Designing a nanobody against ribonuclease VapC

The starting design is a 122-residue nanobody modelled against ribonuclease VapC from Balneolaceae.

Target sequence: MKLLLDTNIVIYFLNGDKRLLSLLDGMEVHLSFITELELLSYPDISDQERVGIEAFLKDSMIHNISREIKEKTIELRKAHKLKLPDCIIAATAILENISLFSADKAFNRVEELSFIDFEV

Starting nanobody: QVQLVESGGGLVQPGGSLRLSCAASGFIFSLMAFGWYRQAPGKQRELVARFLSDGSTEYADSVKGRFTISGDNAKNTVYLQMNSLKPEDTAVYYCNARPRSLSSSSRGPAYWGQGTQVTVSS

Backbone model:
Amino acid sequence: MKLLLDTNIVIYFLNGDKRLLSLLDGMEVHLSFITELELLSYPDISDQERVGIEAFLKDSMIHNISREIKEKTIELRKAHKLKLPDCIIAATAILENISLFSADKAFNRVEELSFIDFEV
Amino acid sequence: QVQLVESGGGLVQPGGSLRLSCAASGFIFSLMAFGWYRQAPGKQRELVARFLSDGSTEYADSVKGRFTISGDNAKNTVYLQMNSLKPEDTAVYYCNARPRSLSSSSRGPAYWGQGTQVTVSS
């Protein structure tokens, strides 16, 4: 079963949240490239922290930018009060027909998005 | 399981100093944005100082120049150095942590400590 995660869910998972460890076991994890960029670009990240992040990313399906994602992102940005990275993540989930897993209830407003709410 | 534990509170005279510590266990420290908040009796909890997602710092106007937030990744600890303390700084001080994300940023839930009391009195 496939899930697309936002960056916050990945961070909760990497911090060892027991519910996420159980839930994501055996799942095919999908990510936007924007999540990869965020996780790898923290300026004070240690080598040990980077190794763990890179291992997680290597086991994930990462979706790069495309013309179709750009066009959908623009549409979502115009239609909703979402930050640009959130629009990219939602656009990716919509176009790939994968449910977005997030704790941010703002995604509920995107009607064409299959959204799964994580209660932390 | 992740946990935040504050320490270093106490009774201090006006003009004095205290250093608060927040021990963060179980976190990938660099992926978290930490902050200090305080709650005085009968008031709402308010921001004191925090790290933003880009690593920069934000302070309440009432503490600028007197308080400094800092972190030690090696010890997984966040500090609040409090100088030139005033009676109005009297409060329970709380540490919190939330993911450092530009998407969905500060809207996700935060982890909170149990707090440490700071009392500034003559």

Numbering runs sequentially along each chain, without an antibody scheme. All structures and binding effects here are model predictions, and experiments might show otherwise.

The nanobody binds mainly through two loops. In CDR1, I28 rests on target L14 and E49, S30 hydrogen-bonds to target E49 and the D44 backbone, and L31 lies against target I11, Y42 and I53. In CDR3, P99, P109 and Y111 contact target Y12, R100 forms a salt bridge with target D44, and residues 101–105 run past target N8, E38 and D86. Each candidate makes substitutions in the baseline, the best nanobody so far.

1. Relative to the baseline, S30→E with S104→K is predicted to bind worse. K104 replaces a backbone hydrogen bond to target D86 with salt bridges to D6 and D86. However, E30 loses serine's hydrogen bonds and brings negative charge close to target E49, which may outweigh that gain.

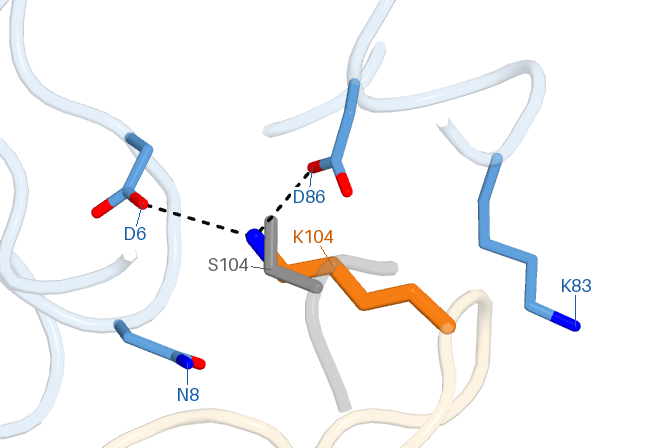
S104→K near target D6, N8 and D86, with the old binder laid onto the new pose; old side chains are gray, new ones orange and target residues blue. Here and below, any dashes link polar atoms that lie close in one sampled model; a bond that most other predictions lack is treated as absent in the text.

2. Once P99→D and S101→G are made, the binder is expected to grip far more loosely than the baseline. The model cannot place this candidate reliably. Putting a charge where proline touches target I11 and Y12 could be costly, as could losing serine's hydrogen bond to target N8.

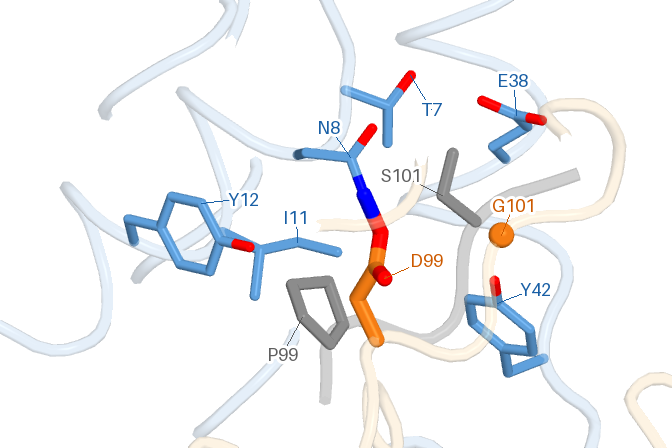
P99→D and S101→G with target T7, N8, I11 and Y12.

3. Predicted binding by the F27→Y variant resembles that of the baseline. F27 only grazes target N15, whereas tyrosine settles against it. This peripheral contact apparently adds little, and F27 stays.

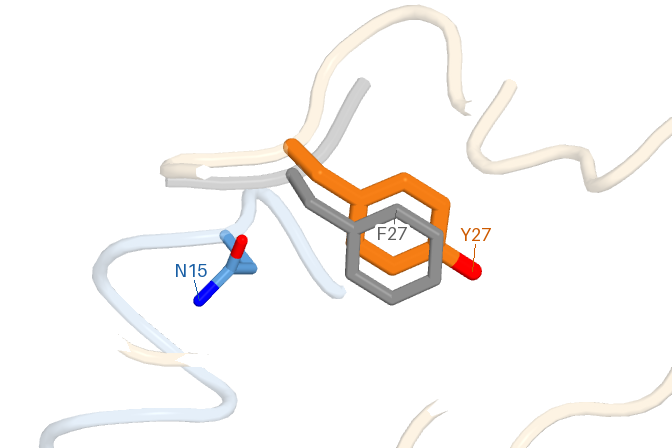
F27→Y beside target N15.

4. With R100→V, the binder ranks below the baseline in predicted binding. Valine keeps the packing and backbone hydrogen bond with target Y42 but cannot form the salt bridge to D44. Positive charge may be useful beside this acidic surface.

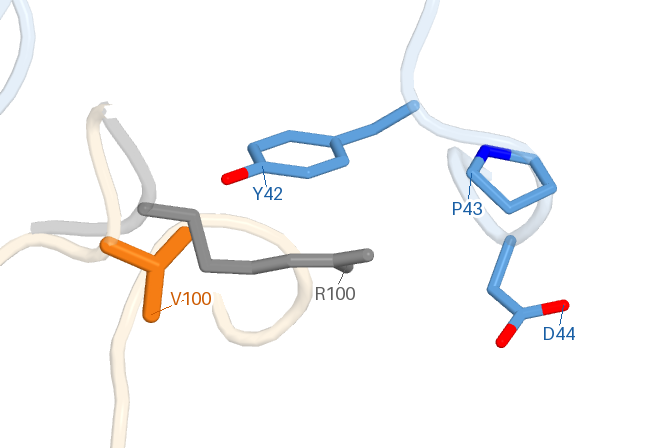
R100→V with target Y42, P43 and D44.

5. Relative to the baseline, P99→I is predicted to bind about the same. Isoleucine covers target N8, I11 and Y12 as proline does, suggesting that another nonpolar side chain can serve here. Neighbouring contacts reshuffle without net benefit, and P99 stays.

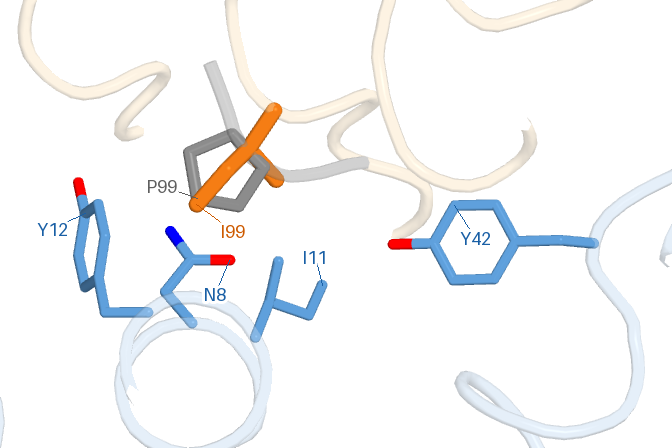
P99→I with target N8, I11 and Y12.

6. Once I28→R and L31→F are made, the predicted grip is looser than the baseline's. No dependable pose emerges. Both original residues lie on largely nonpolar parts of the target, so added charge or bulk could be responsible.

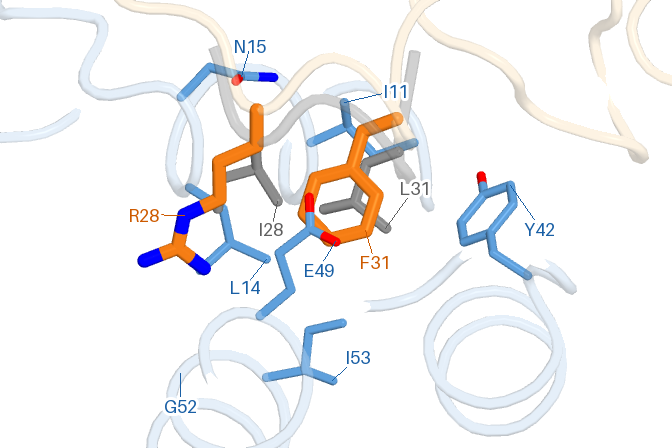
I28→R and L31→F with target I11, L14, Y42, E49 and I53.

7. Computed binding by the I28→F, S101→H variant surpasses that of the baseline. F28 keeps isoleucine's contacts and extends to target G52 and I53, where glycine's lack of a side chain plausibly leaves room for a ring. H101 only brushes target N8, and binder R100 loses its salt bridge. The contacts point toward F28, though the pair is tested together. Both substitutions enter the baseline.

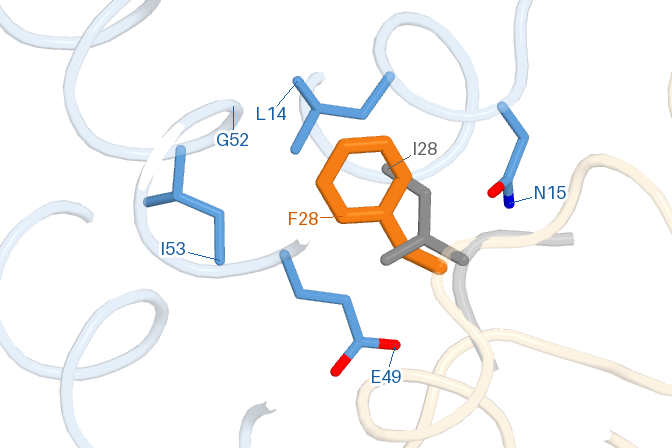
I28→F with target L14, N15, E49, G52 and I53.

8. With S103→D and R107→K, the binder is expected to rank above the baseline. D103 gives up a side-chain hydrogen bond and sits near the like charge of target E38, but binder S104 now hydrogen-bonds to E38. Where R107 scarcely reaches the target, K107 contacts its D104 and makes a backbone hydrogen bond to N8. These gains may outweigh the repulsion, and both substitutions carry forward.

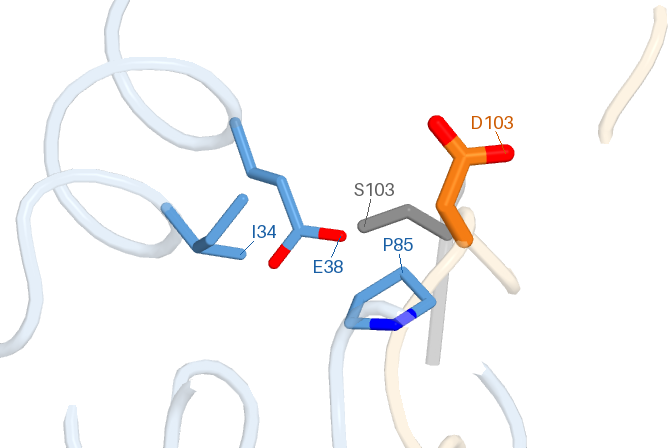
S103→D with target I34, E38 and P85.

9. Relative to the baseline, P109→L is predicted to bind worse. Leucine retains proline's contacts with target Y12 and V120, so these do not explain the drop. Binder L102 and D103 lose contacts with target E38, hinting that proline's rigid ring helps shape the loop.

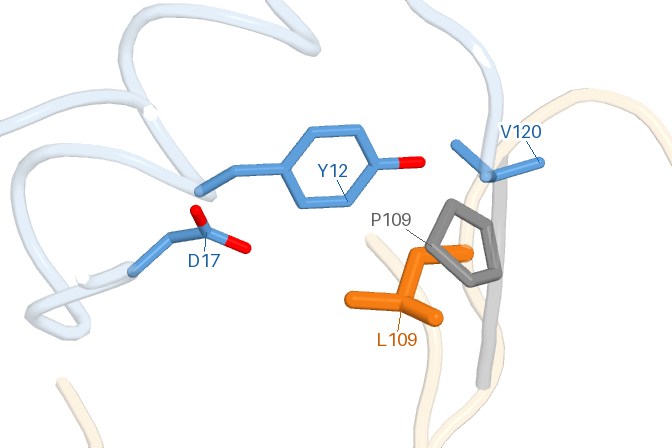
P109→L with target Y12, D17 and V120.

10. Once L31→Y and S104→N are made, the binder is predicted to hold more loosely than the baseline. Y31 reaches further than leucine and hydrogen-bonds to the backbone of target L39. N104, however, loses serine's hydrogen bonds to target E38 and finds no lasting partner. That loss or crowding by the ring may be the cause.

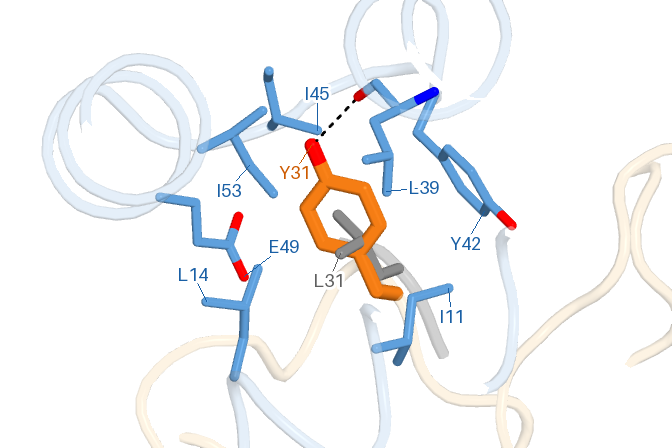
L31→Y with target I11, L39, Y42, E49 and I53.

11. Predicted binding by the L102→R variant far surpasses that of the baseline. Leucine merely lies against target E38 and Y42, while arginine forms salt bridges with D6, E38 and D86. Its long, positively charged side chain appears well matched to this cluster of carboxylates. Binder D103 also moves from target E38 to pair with K83. This single substitution joins the baseline.

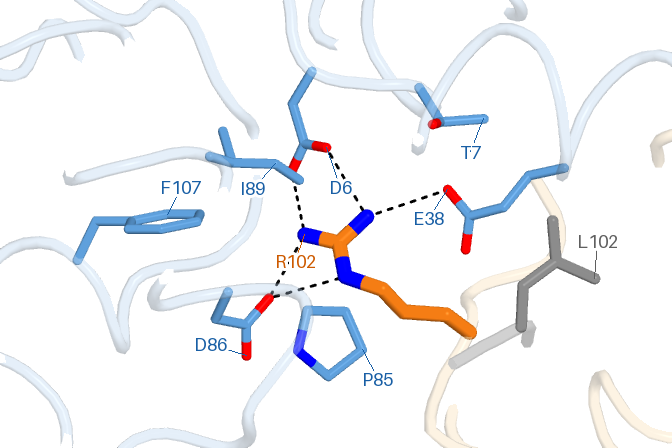
L102→R with target D6, E38, P85 and D86.

12. With L31→F and R102→S, the binder ranks far below the baseline in modelled binding. F31 keeps leucine's contacts and adds target I45, but S102 is short, uncharged and out of steady contact. Losing arginine's salt bridges is the likeliest cause, although the ring may contribute.

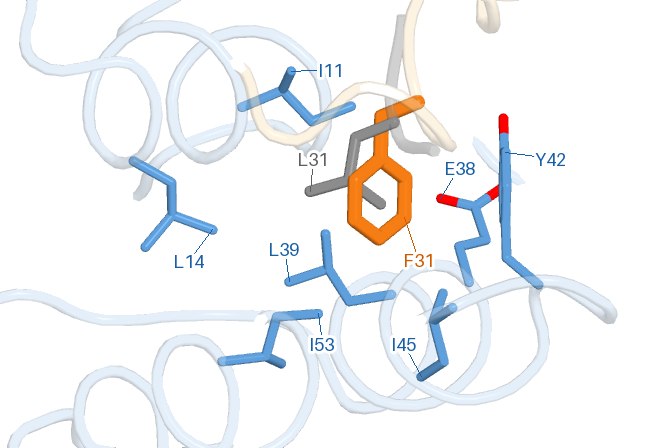
L31→F with target I11, L39, Y42, I45 and I53.

13. Relative to the baseline, F28→I with K107→G is expected to bind much worse. Isoleucine falls short of target G52 and I53, and glycine abandons target D104. Each undoes part of an earlier gain, and their costs cannot be separated.

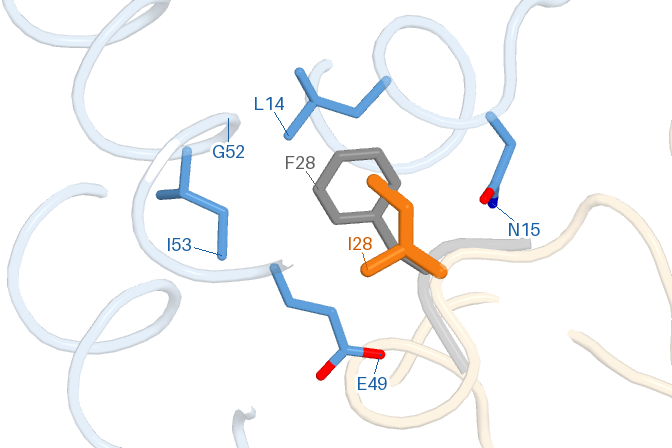
F28→I with target L14, E49, G52 and I53.

14. Once F27→V and S30→V are made, the expected grip is far looser than the baseline's. Position 27 still hardly meets target N15. V30 packs broadly but lacks the hydroxyl for hydrogen bonds to target E49 and the D44 backbone, a plausible cost. Binder R102 also loses its bridge to target D6.

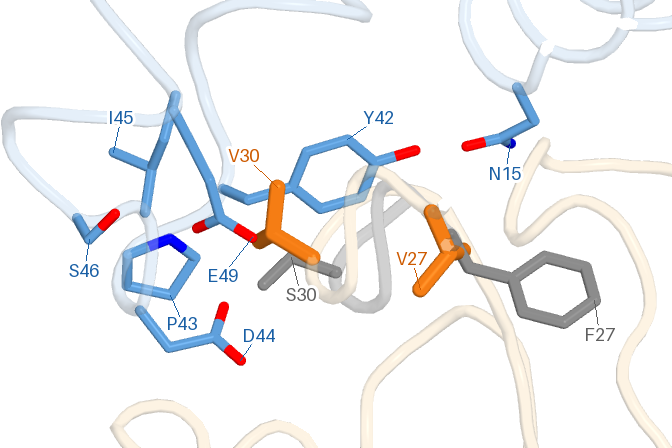
F27→V and S30→V with target N15, D44, I45 and E49.

15. Computed binding by the F27→M, Y111→P variant trails that of the baseline by a wide margin. M27 makes closer contact with target N15, but P111 loses tyrosine's packing against target Y12. Proline may also distort the base of CDR3.

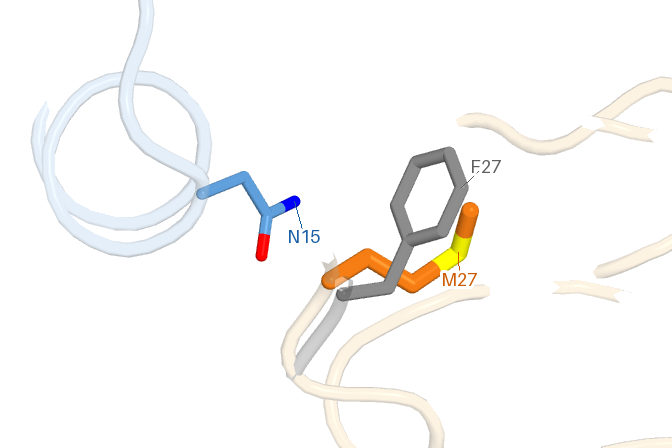
F27→M beside target N15.

16. With P99→L and P109→S, the binder is predicted to rank far below the baseline. L99 preserves proline's contacts. S109 still touches target Y12 but loses the backbone hydrogen bond to it, along with packing on F118 and V120. Since position 99 tolerates isoleucine and position 109 suffers with leucine, S109 is the stronger suspect.

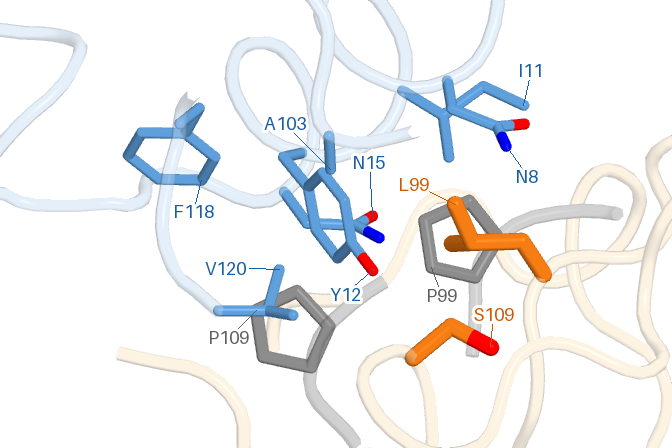
P99→L and P109→S with target I11, Y12, F118 and V120.

17. Relative to the baseline, F28→A with L31→M is predicted to bind much worse. Alanine gives up the ring's packing on target L14, E49, G52 and I53, and the backbone hydrogen bond to N15 disappears. M31 reaches target L14 and E49 while leaving L39, which apparently cannot compensate.

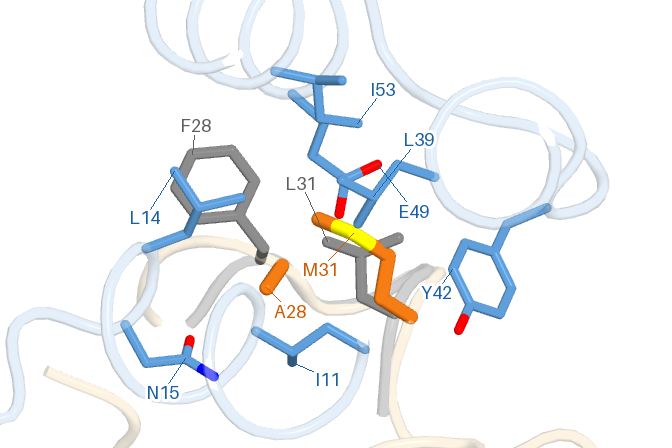
F28→A and L31→M with target L14, N15, L39, E49 and I53.

18. Once R100→L is made, the binder is predicted to grip far more loosely than the baseline. Both residues touch target Y42, and R100 has no salt bridge in this baseline, so direct contacts do not explain the result. Binder R102 loses its bridge to target D6, and D103 its bridge to K83. Arginine may therefore support the loop's arrangement, besides supplying charge.

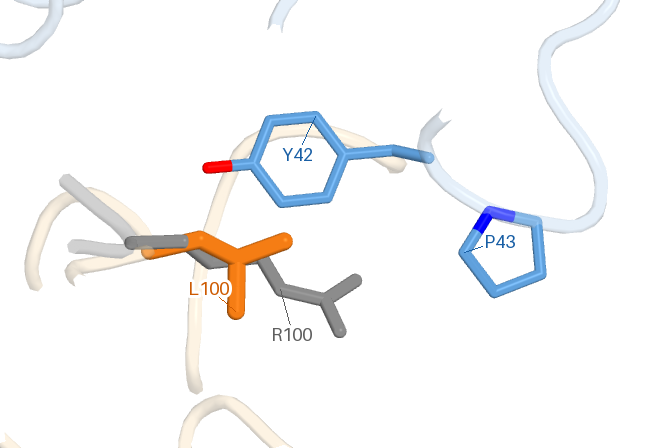
R100→L with target Y42 and P43.

The best design is candidate 11, carrying I28→F, S101→H, L102→R, S103→D and R107→K. Its interface is confidently modelled, and it is predicted to bind far better than the start.

Final nanobody: QVQLVESGGGLVQPGGSLRLSCAASGFFFSLMAFGWYRQAPGKQRELVARFLSDGSTEYADSVKGRFTISGDNAKNTVYLQMNSLKPEDTAVYYCNARPRHRDSSSKGPAYWGQGTQVTVSS

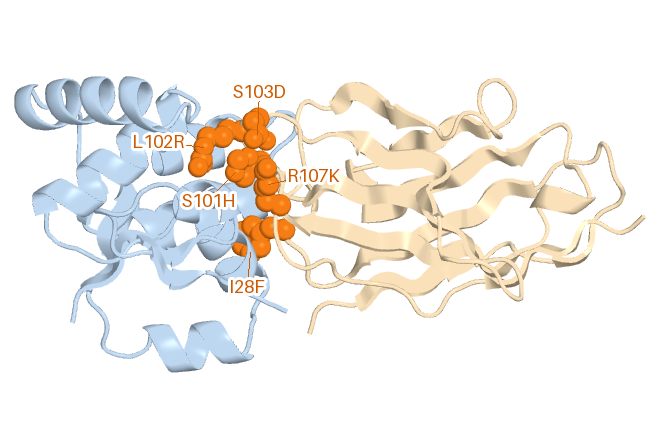
The final complex, with the target pale blue, the binder pale orange and side chains that differ from the start as orange spheres.

For this target, the predictions most clearly favor arginine at binder position 102, reaching the acidic cluster of target D6, E38 and D86. They also favor keeping R100 against target Y42 and P109 against target Y12, F118 and V120. Position 99 accepts proline or isoleucine.

Evidence from paired substitutions is less certain. In CDR1, it favors an aromatic ring at 28 over target L14, G52 and I53, a small hydroxyl at 30 for target E49, and leucine at 31 against target I11 and Y42. In CDR3, it supports D103 near target K83, K107 against target D104, and Y111 on target Y12.

The predictions argue against replacing either R100 or R102 with an uncharged residue, replacing P109, or shrinking F28. They also caution against negative charge at 30 or 99, and show no benefit from larger rings at 31. Extra contacts alone are a poor guide, since several candidates gain them and still have weaker predicted binding.